Biochemist: A single histidine sits in a mostly helical site on dynein light chain from Steinernema, facing a nanobody. Residues are numbered sequentially along each chain, without an antibody scheme.

The target is: MAKAEPSVTVKVADMDCKRTQEAQKLATDFLRFGEKSEMQLAQALKRHFDAAFGPKWLCVVGAEFGSDVTHRAGDFVFFFVGNLGILLFRAP

The starting nanobody is: EVQLVESGGGLVQPGGSLRLSCAASDYTSDIDLMGWYRQAPGKGREFVAAIYYTGVTIYADSVKGRFTISRDNSKNTVYLQMNSLRAEDTAVYYCAASGPNSLDFDYWGQGTQVTVSS

The predicted pose of the binder on its target:
């Protein structure tokens, strides 16, 4: 094993456990296997959630950022994979 | 139990193309991610590409732009279109799949040989 598994830490969630875990799995898989691009990870998460759960998902990925957003109830999660922050939510 | 059956391997000249297929035998299992690994002689098993049930894809850098993964959810089948093949693509290609709660691939095929030689 060339690399230790990244930690996953949920900081804020207004989202059911199943979809939160789905977001975490995709992010972990992408960072493990794919290109280490913050933009491409955000695109992957947005496209996945749009396809699985309906339109108007938004995703921000970065090591450090502030945010203030309006979201649909039940459609918001902010979590870390290692030191990378991932904000995923659905616009009203 | 999910069983994965690969097909489409063979011998091809450099610059050629091959299309691999992998069918999953169990339609009642939740399979989130299907993909391909390869193992060349004397090397470890290497990730190639994967695709989620939603169509979102992940590619290794070494194959990006040359290989295309696709999926037919109605048949629980994943395809790997391999174009512009090079000698370094020679390997046994393994189909793999994981369920929704797994961080690793849980199910593996027996492999199909791809040989690129002139």
């Amino acid at each position: 094993m060339a690399k230790a598994e990244p930690s996953v830490t949920v900081k804020v969630a207004d989202m059911d456990c199943k979809r939160t875990q789905e977001a975490q799995k995709l992010a972990t898989d992408f960072l493990r296997f794919g290109e280490k691009s913050e933009m491409q990870l955000a695109q992957a998460l947005k496209r996945h959630f749009d396809a699985a759960f309906g339109p108007k998902w938004l995703c921000v990925v970065g090591a450090e950022f502030g945010s203030d957003v309006t979201h649909r109830a039940g459609d918001f999660v902010f979590f870390f994979v290692g030191n990378l922050g991932i904000l995923l939510f659905r616009a009203p | 139990e999910v069983q994965l059956v690969e097909s489409g391997g063979g011998l091809v000249q450099p610059g050629g193309s091959l299309r691999l297929s992998c069918a999953a035998s169990d339609y009642t299992s939740d399979i989130d991610l299907m993909g391909w690994y390869r193992q060349a002689p004397g090397k470890g098993r290497e990730f190639v590409a994967a695709i989620y049930y939603t169509g979102v894809t992940i590619y290794a850098d070494s194959v990006k732009g040359r290989f295309t993964i696709s999926r037919d959810n109605s048949k629980n089948t994943v395809y790997l279109q391999m174009n512009s093949l090079r000698a370094e693509d020679t390997a046994v290609y393994y189909c793999a799949a994981s369920g929704p709660n797994s961080l690793d691939f849980d199910y593996w095929g027996q492999g199909t040989q791809v040989t690129v030689s002139s």

How do they meet?

Structural biologist: That histidine, target H48, is surrounded by Y52, Y53, T54 and V56 of the binder's CDR2. Binder F47, I58 and F105 rest on target F33, while CDR3 reaches target K25 and R32. All structures and outcomes here come from models, and none has been checked by experiment. Each variant is compared with the parent, the best design so far.

Biochemist: What happens with S98K and N101S in CDR3?

Structural biologist: The prediction puts them level with the parent, which stays. S98 hydrogen-bonds to target K25; lysine instead forms a salt bridge with target D29 but brings its positive charge near K25, so the effects may cancel. Position 101 only grazes the target either way.

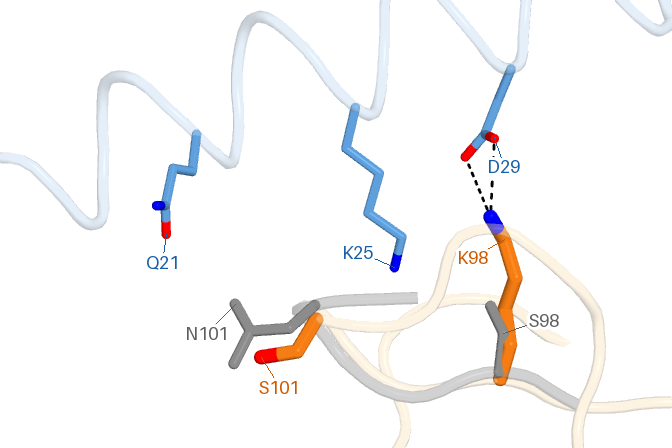
S98K and N101S near target Q21, K25 and D29, with old side chains gray, new ones orange and target residues blue. Each close-up shows one of several predicted models, with close polar atoms joined by dashes; the description keeps to bonds found in a majority of the models.

Biochemist: And M34T with S98Q?

Structural biologist: Again a tie, so neither is kept. Glutamine preserves the hydrogen bond to target K25, and CDR1 position 34 has no stable contact before or after. Binder L103 gains packing against K25 as S102 loses its backbone bond there.

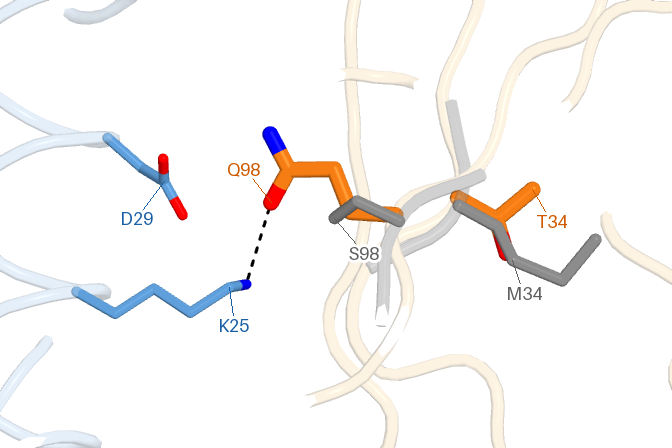
S98Q and M34T with target K25 and D29.

Biochemist: What about Y52D and S102F?

Structural biologist: That variant comes out far behind, with no reliable predicted pose. The parent's Y52 lies against target L26, D29 and H48 and hydrogen-bonds to D29. Aspartate would remove the ring and put acid beside acid, a plausible cause, though the bulky F102 could contribute.

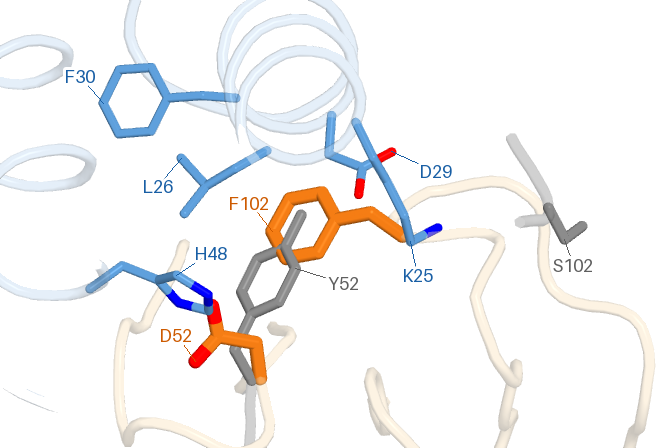
Y52D and S102F overlaid on the parent's pose, with target K25, L26, D29, F30 and H48.

Biochemist: How do I58Y and Y59N fare?

Structural biologist: They fall behind in the prediction. I58 fits against target D29, F30 and F33; tyrosine keeps only the two rings, and position 59 loses its faint contacts. Binder V56 also leaves target A44, although binder D32 gains a salt bridge to target K25. The larger residue may fit this spot less well.

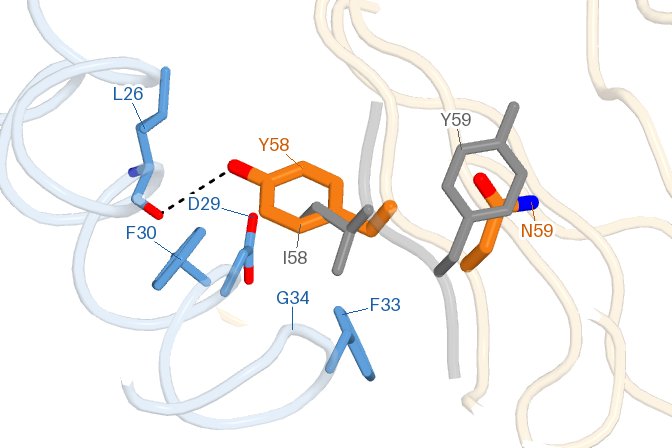
I58Y and Y59N with target L26, D29, F30, F33 and G34.

Biochemist: What do D32F and S102A do?

Structural biologist: They come out ahead and make the new parent. In CDR1, D32 only brushes target K25, whereas phenylalanine packs against target E22 and K25, whose charged tips sit on hydrocarbon stems. Alanine at 102 keeps the backbone bond to K25. The ring is the likelier contributor, though the pair arrives together.

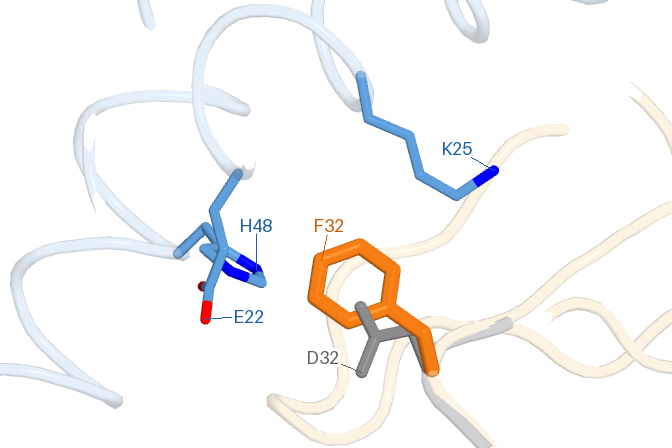
D32F with target E22, K25 and H48.

Biochemist: And Y53V with I58E?

Structural biologist: Far behind, and the model cannot place the binder confidently. Valine cannot reproduce Y53's hydrogen bond to target E22 and offers less surface to target H48 and A52. Glutamate at 58 would sit by the acidic D29 and two phenylalanines of the target. Either could be costly.

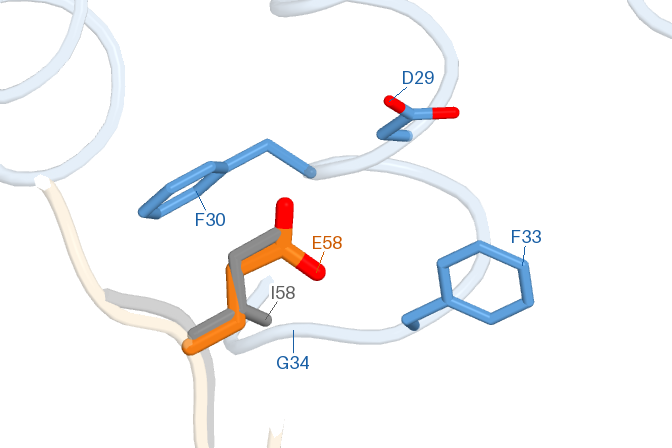
I58E overlaid on the parent's pose, with target D29, F30, F33 and G34.

Biochemist: What about L33A, I58Y and L103G?

Structural biologist: The prediction leaves them far behind. The binder shifts, and Y58 meets target A44 instead of D29, F30 and F33. Binder position 33 loses a light touch, the backbone bond at 103 moves from target R32 to K25, and binder K64 loses its salt bridge to target E35. With the pose rearranged, blame is hard to assign.

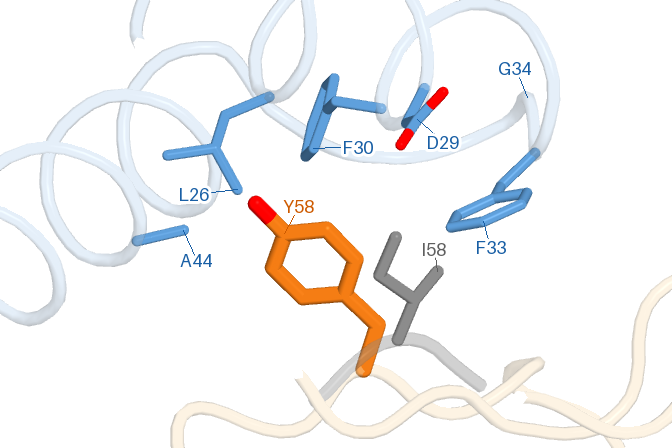
I58Y with target L26, D29, F30, F33, G34 and A44.

Biochemist: How about F32S and L103I?

Structural biologist: They finish even with the parent and are not kept. Serine gives up the ring's packing on target E22 and K25, while isoleucine keeps the backbone bond to target R32 and adds packing on target E5. Either these offset each other or the ring matters less than it seemed.

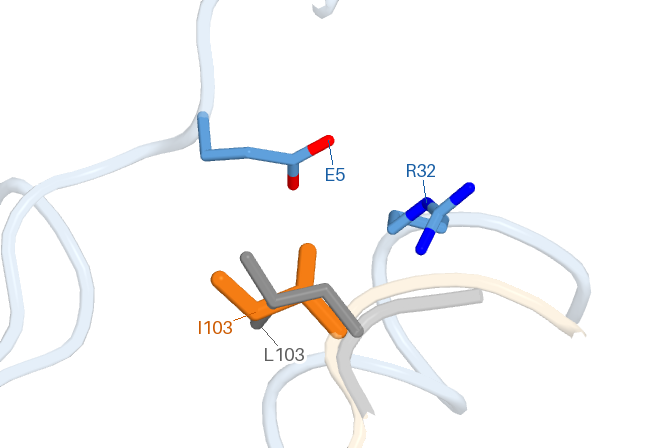
L103I with target E5 and R32.

Biochemist: What comes of S98R, N101R and L103N?

Structural biologist: This variant moves ahead in the prediction and becomes the parent. R98 trades a hydrogen bond to target K25 for a salt bridge with target D29, despite the target's positive R32 nearby. R101 and N103 make only glancing contacts. Binder V56 gains target F30 and P100 gains a backbone bond to K25, while F32 slips off K25. Lysine made the same bridge without a gain, so the bridge may not be the whole explanation.

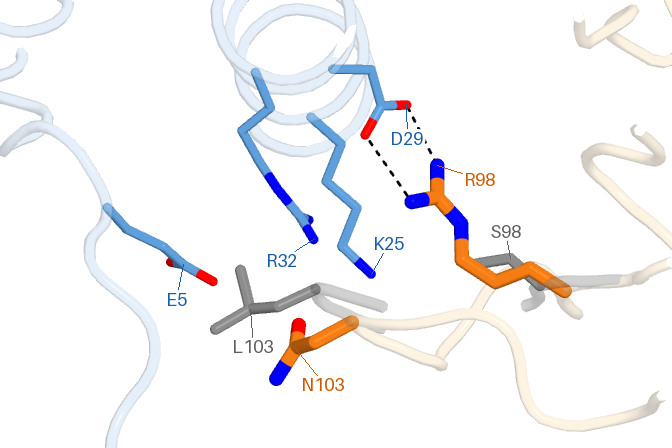
L103N and S98R with target E5, K25, D29 and R32.

Biochemist: And M34T, G99R and P100L?

Structural biologist: They come out ahead, and all three carry forward. Leucine replaces proline's backbone bond to target K25 with packing along target K18, Q21, E22 and K25. Binder F32 now packs against target K25 and H48, and N103 hydrogen-bonds to K25. Positions 34 and 99 have no lasting contact before or after, so I suspect leucine's cover of those long side chains matters most.

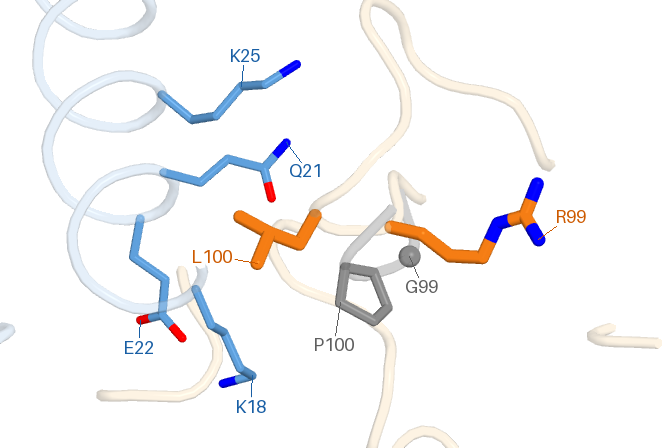
P100L and G99R with target K18, Q21, E22 and K25.

Biochemist: What about Y53R, L100I and F105L?

Structural biologist: These land far behind. Arginine forms a salt bridge with target E22 but loses tyrosine's packing on target E22, H48 and A52. I100 merely skims target K25, and L105 loses target F33. One charge pair apparently cannot repay so much lost packing.

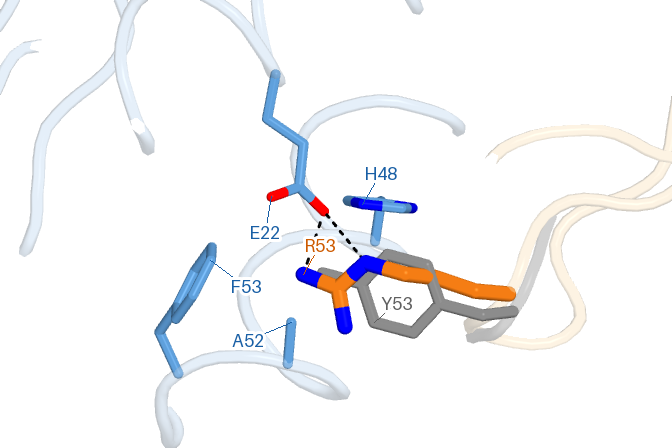
Y53R with target E22, H48, A52 and F53.

Biochemist: How do Y52I, T54E and A102R do?

Structural biologist: They trail far behind, without a trustworthy pose. Isoleucine lacks Y52's ring and its hydroxyl for target D29. T54 hydrogen-bonds to target H48 and nestles against target A51 and A52, where glutamate may be too long and charged. The arginine could also repel target K25.

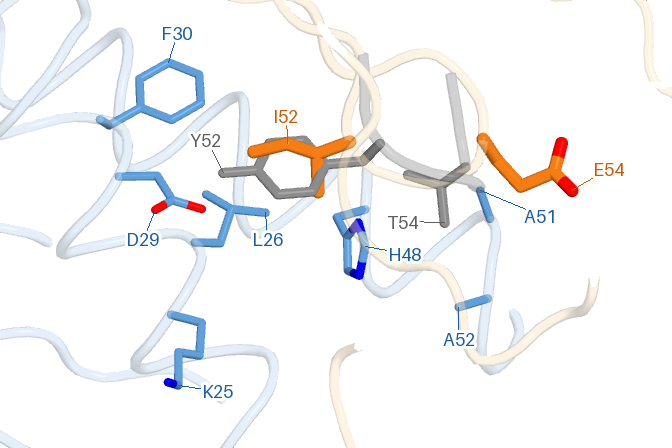
Y52I and T54E overlaid on the parent's pose, with target K25, L26, D29, F30, H48, A51 and A52.

Biochemist: And Y53W, L100I and D104F?

Structural biologist: The prediction places them far behind. Tryptophan still covers target H48 and A52 but loses the bond to target E22. I100 makes only slight contact, F104 forfeits the salt bridge with target R32, and binder F32 leaves target K25. Any of these losses could count.

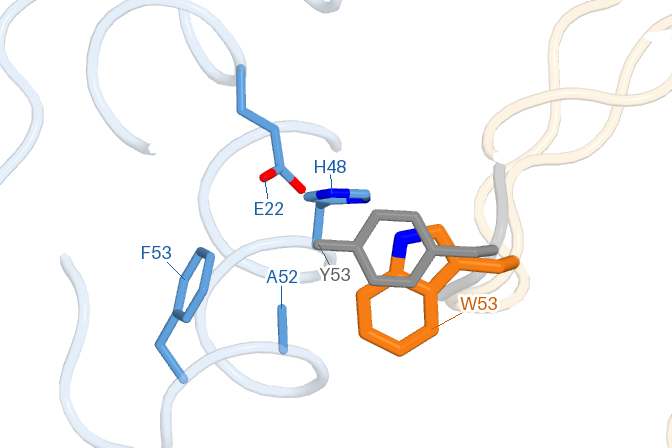
Y53W with target E22, H48, A52 and F53.

Biochemist: What happens with Y52T, R98Q and L100I?

Structural biologist: The variant comes out behind. Threonine retains only target H48, losing L26 and D29. Q98 turns the salt bridge to target D29 into a hydrogen bond, and I100 keeps leucine's contacts except target K18. Binder F32 and L33 pick up target L26 and D29 respectively, perhaps partly replacing the tyrosine.

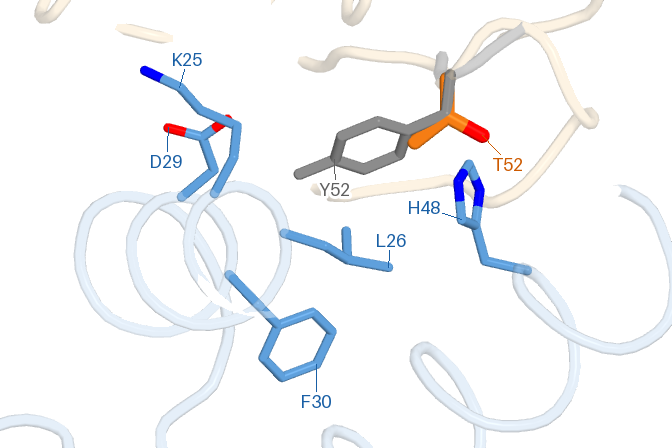
Y52T with target K25, L26, D29, F30 and H48.

Biochemist: And Y52D with D104Y?

Structural biologist: Far behind, with no dependable pose. Aspartate would again face target D29, and tyrosine at 104 cannot form the salt bridge to target R32. Both Y52D variants lose their pose, which suggests an acid is unwelcome there.

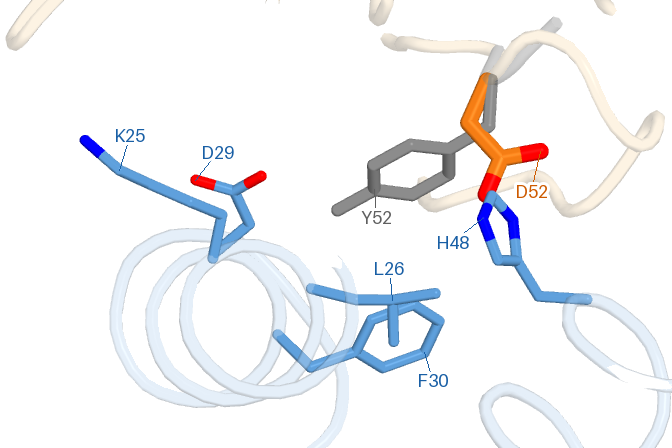
Y52D overlaid on the parent's pose, with target K25, L26, D29, F30 and H48.

Biochemist: What about L33I and Y53R?

Structural biologist: They end up behind in the prediction. Binder position 33 just grazes target D29 either way, while R53 holds no stable contact, even with target E22. Losing tyrosine's hydrogen bond and packing is the likely cost.

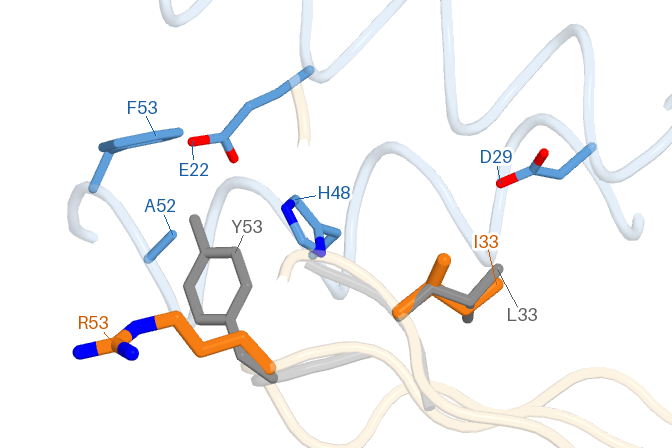
Y53R and L33I with target E22, D29, H48, A52 and F53.

Biochemist: How do T57V, Y59L and N103K fare?

Structural biologist: They draw level, so the parent stays. Positions 57 and 59 only brush target F30 and F33, before and after. Lysine loses N103's hydrogen bond to target K25, which therefore seems dispensable.

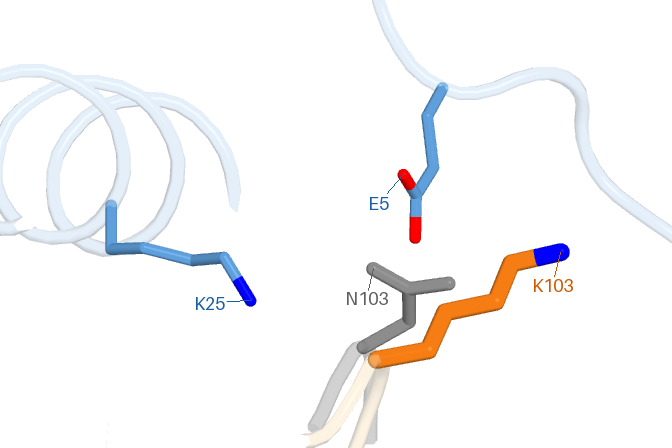
N103K with target E5 and K25.

Biochemist: Which design is best overall?

Structural biologist: The one carrying D32F, M34T, S98R, G99R, P100L, N101R, S102A and L103N. It comes out far ahead of the start, with a confidently predicted interface.

Its sequence is: EVQLVESGGGLVQPGGSLRLSCAASDYTSDIFLTGWYRQAPGKGREFVAAIYYTGVTIYADSVKGRFTISRDNSKNTVYLQMNSLRAEDTAVYYCAARRLRANDFDYWGQGTQVTVSS

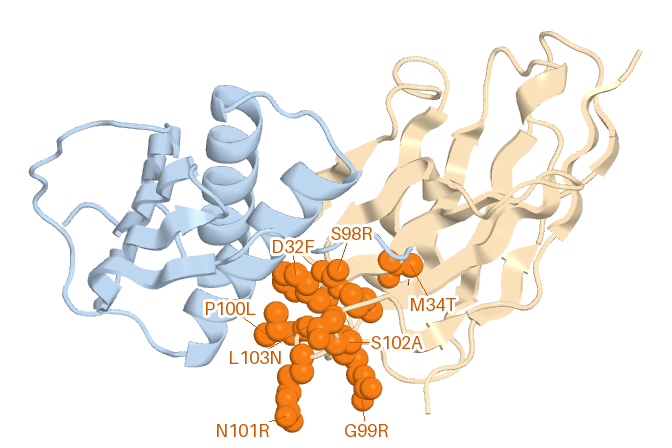
The whole final complex, target pale blue and binder pale orange, with side chains that differ from the start as orange spheres.

Biochemist: So what does this target want from a binder?

Structural biologist: The predictions favor keeping the CDR2 core: tyrosines at 52 and 53, combining ring packing with hydrogen bonds to target D29 and E22, a small polar T54 at target H48, and compact hydrophobic V56 and I58. Binder F47 and F105 cover target F33. Around that core they favor hydrophobic cover of target E22 and K25 from L100 and, less certainly, F32, plus opposite charges from R98 to target D29 and D104 to target R32. Binder positions 34, 57, 101 and 103 look more forgiving.

Since mutations come in groups, individual roles remain inferences. Still, the predictions argue against acids at 52, 54 or 58, tyrosine at 58, and trading either core tyrosine for something smaller, larger or charged.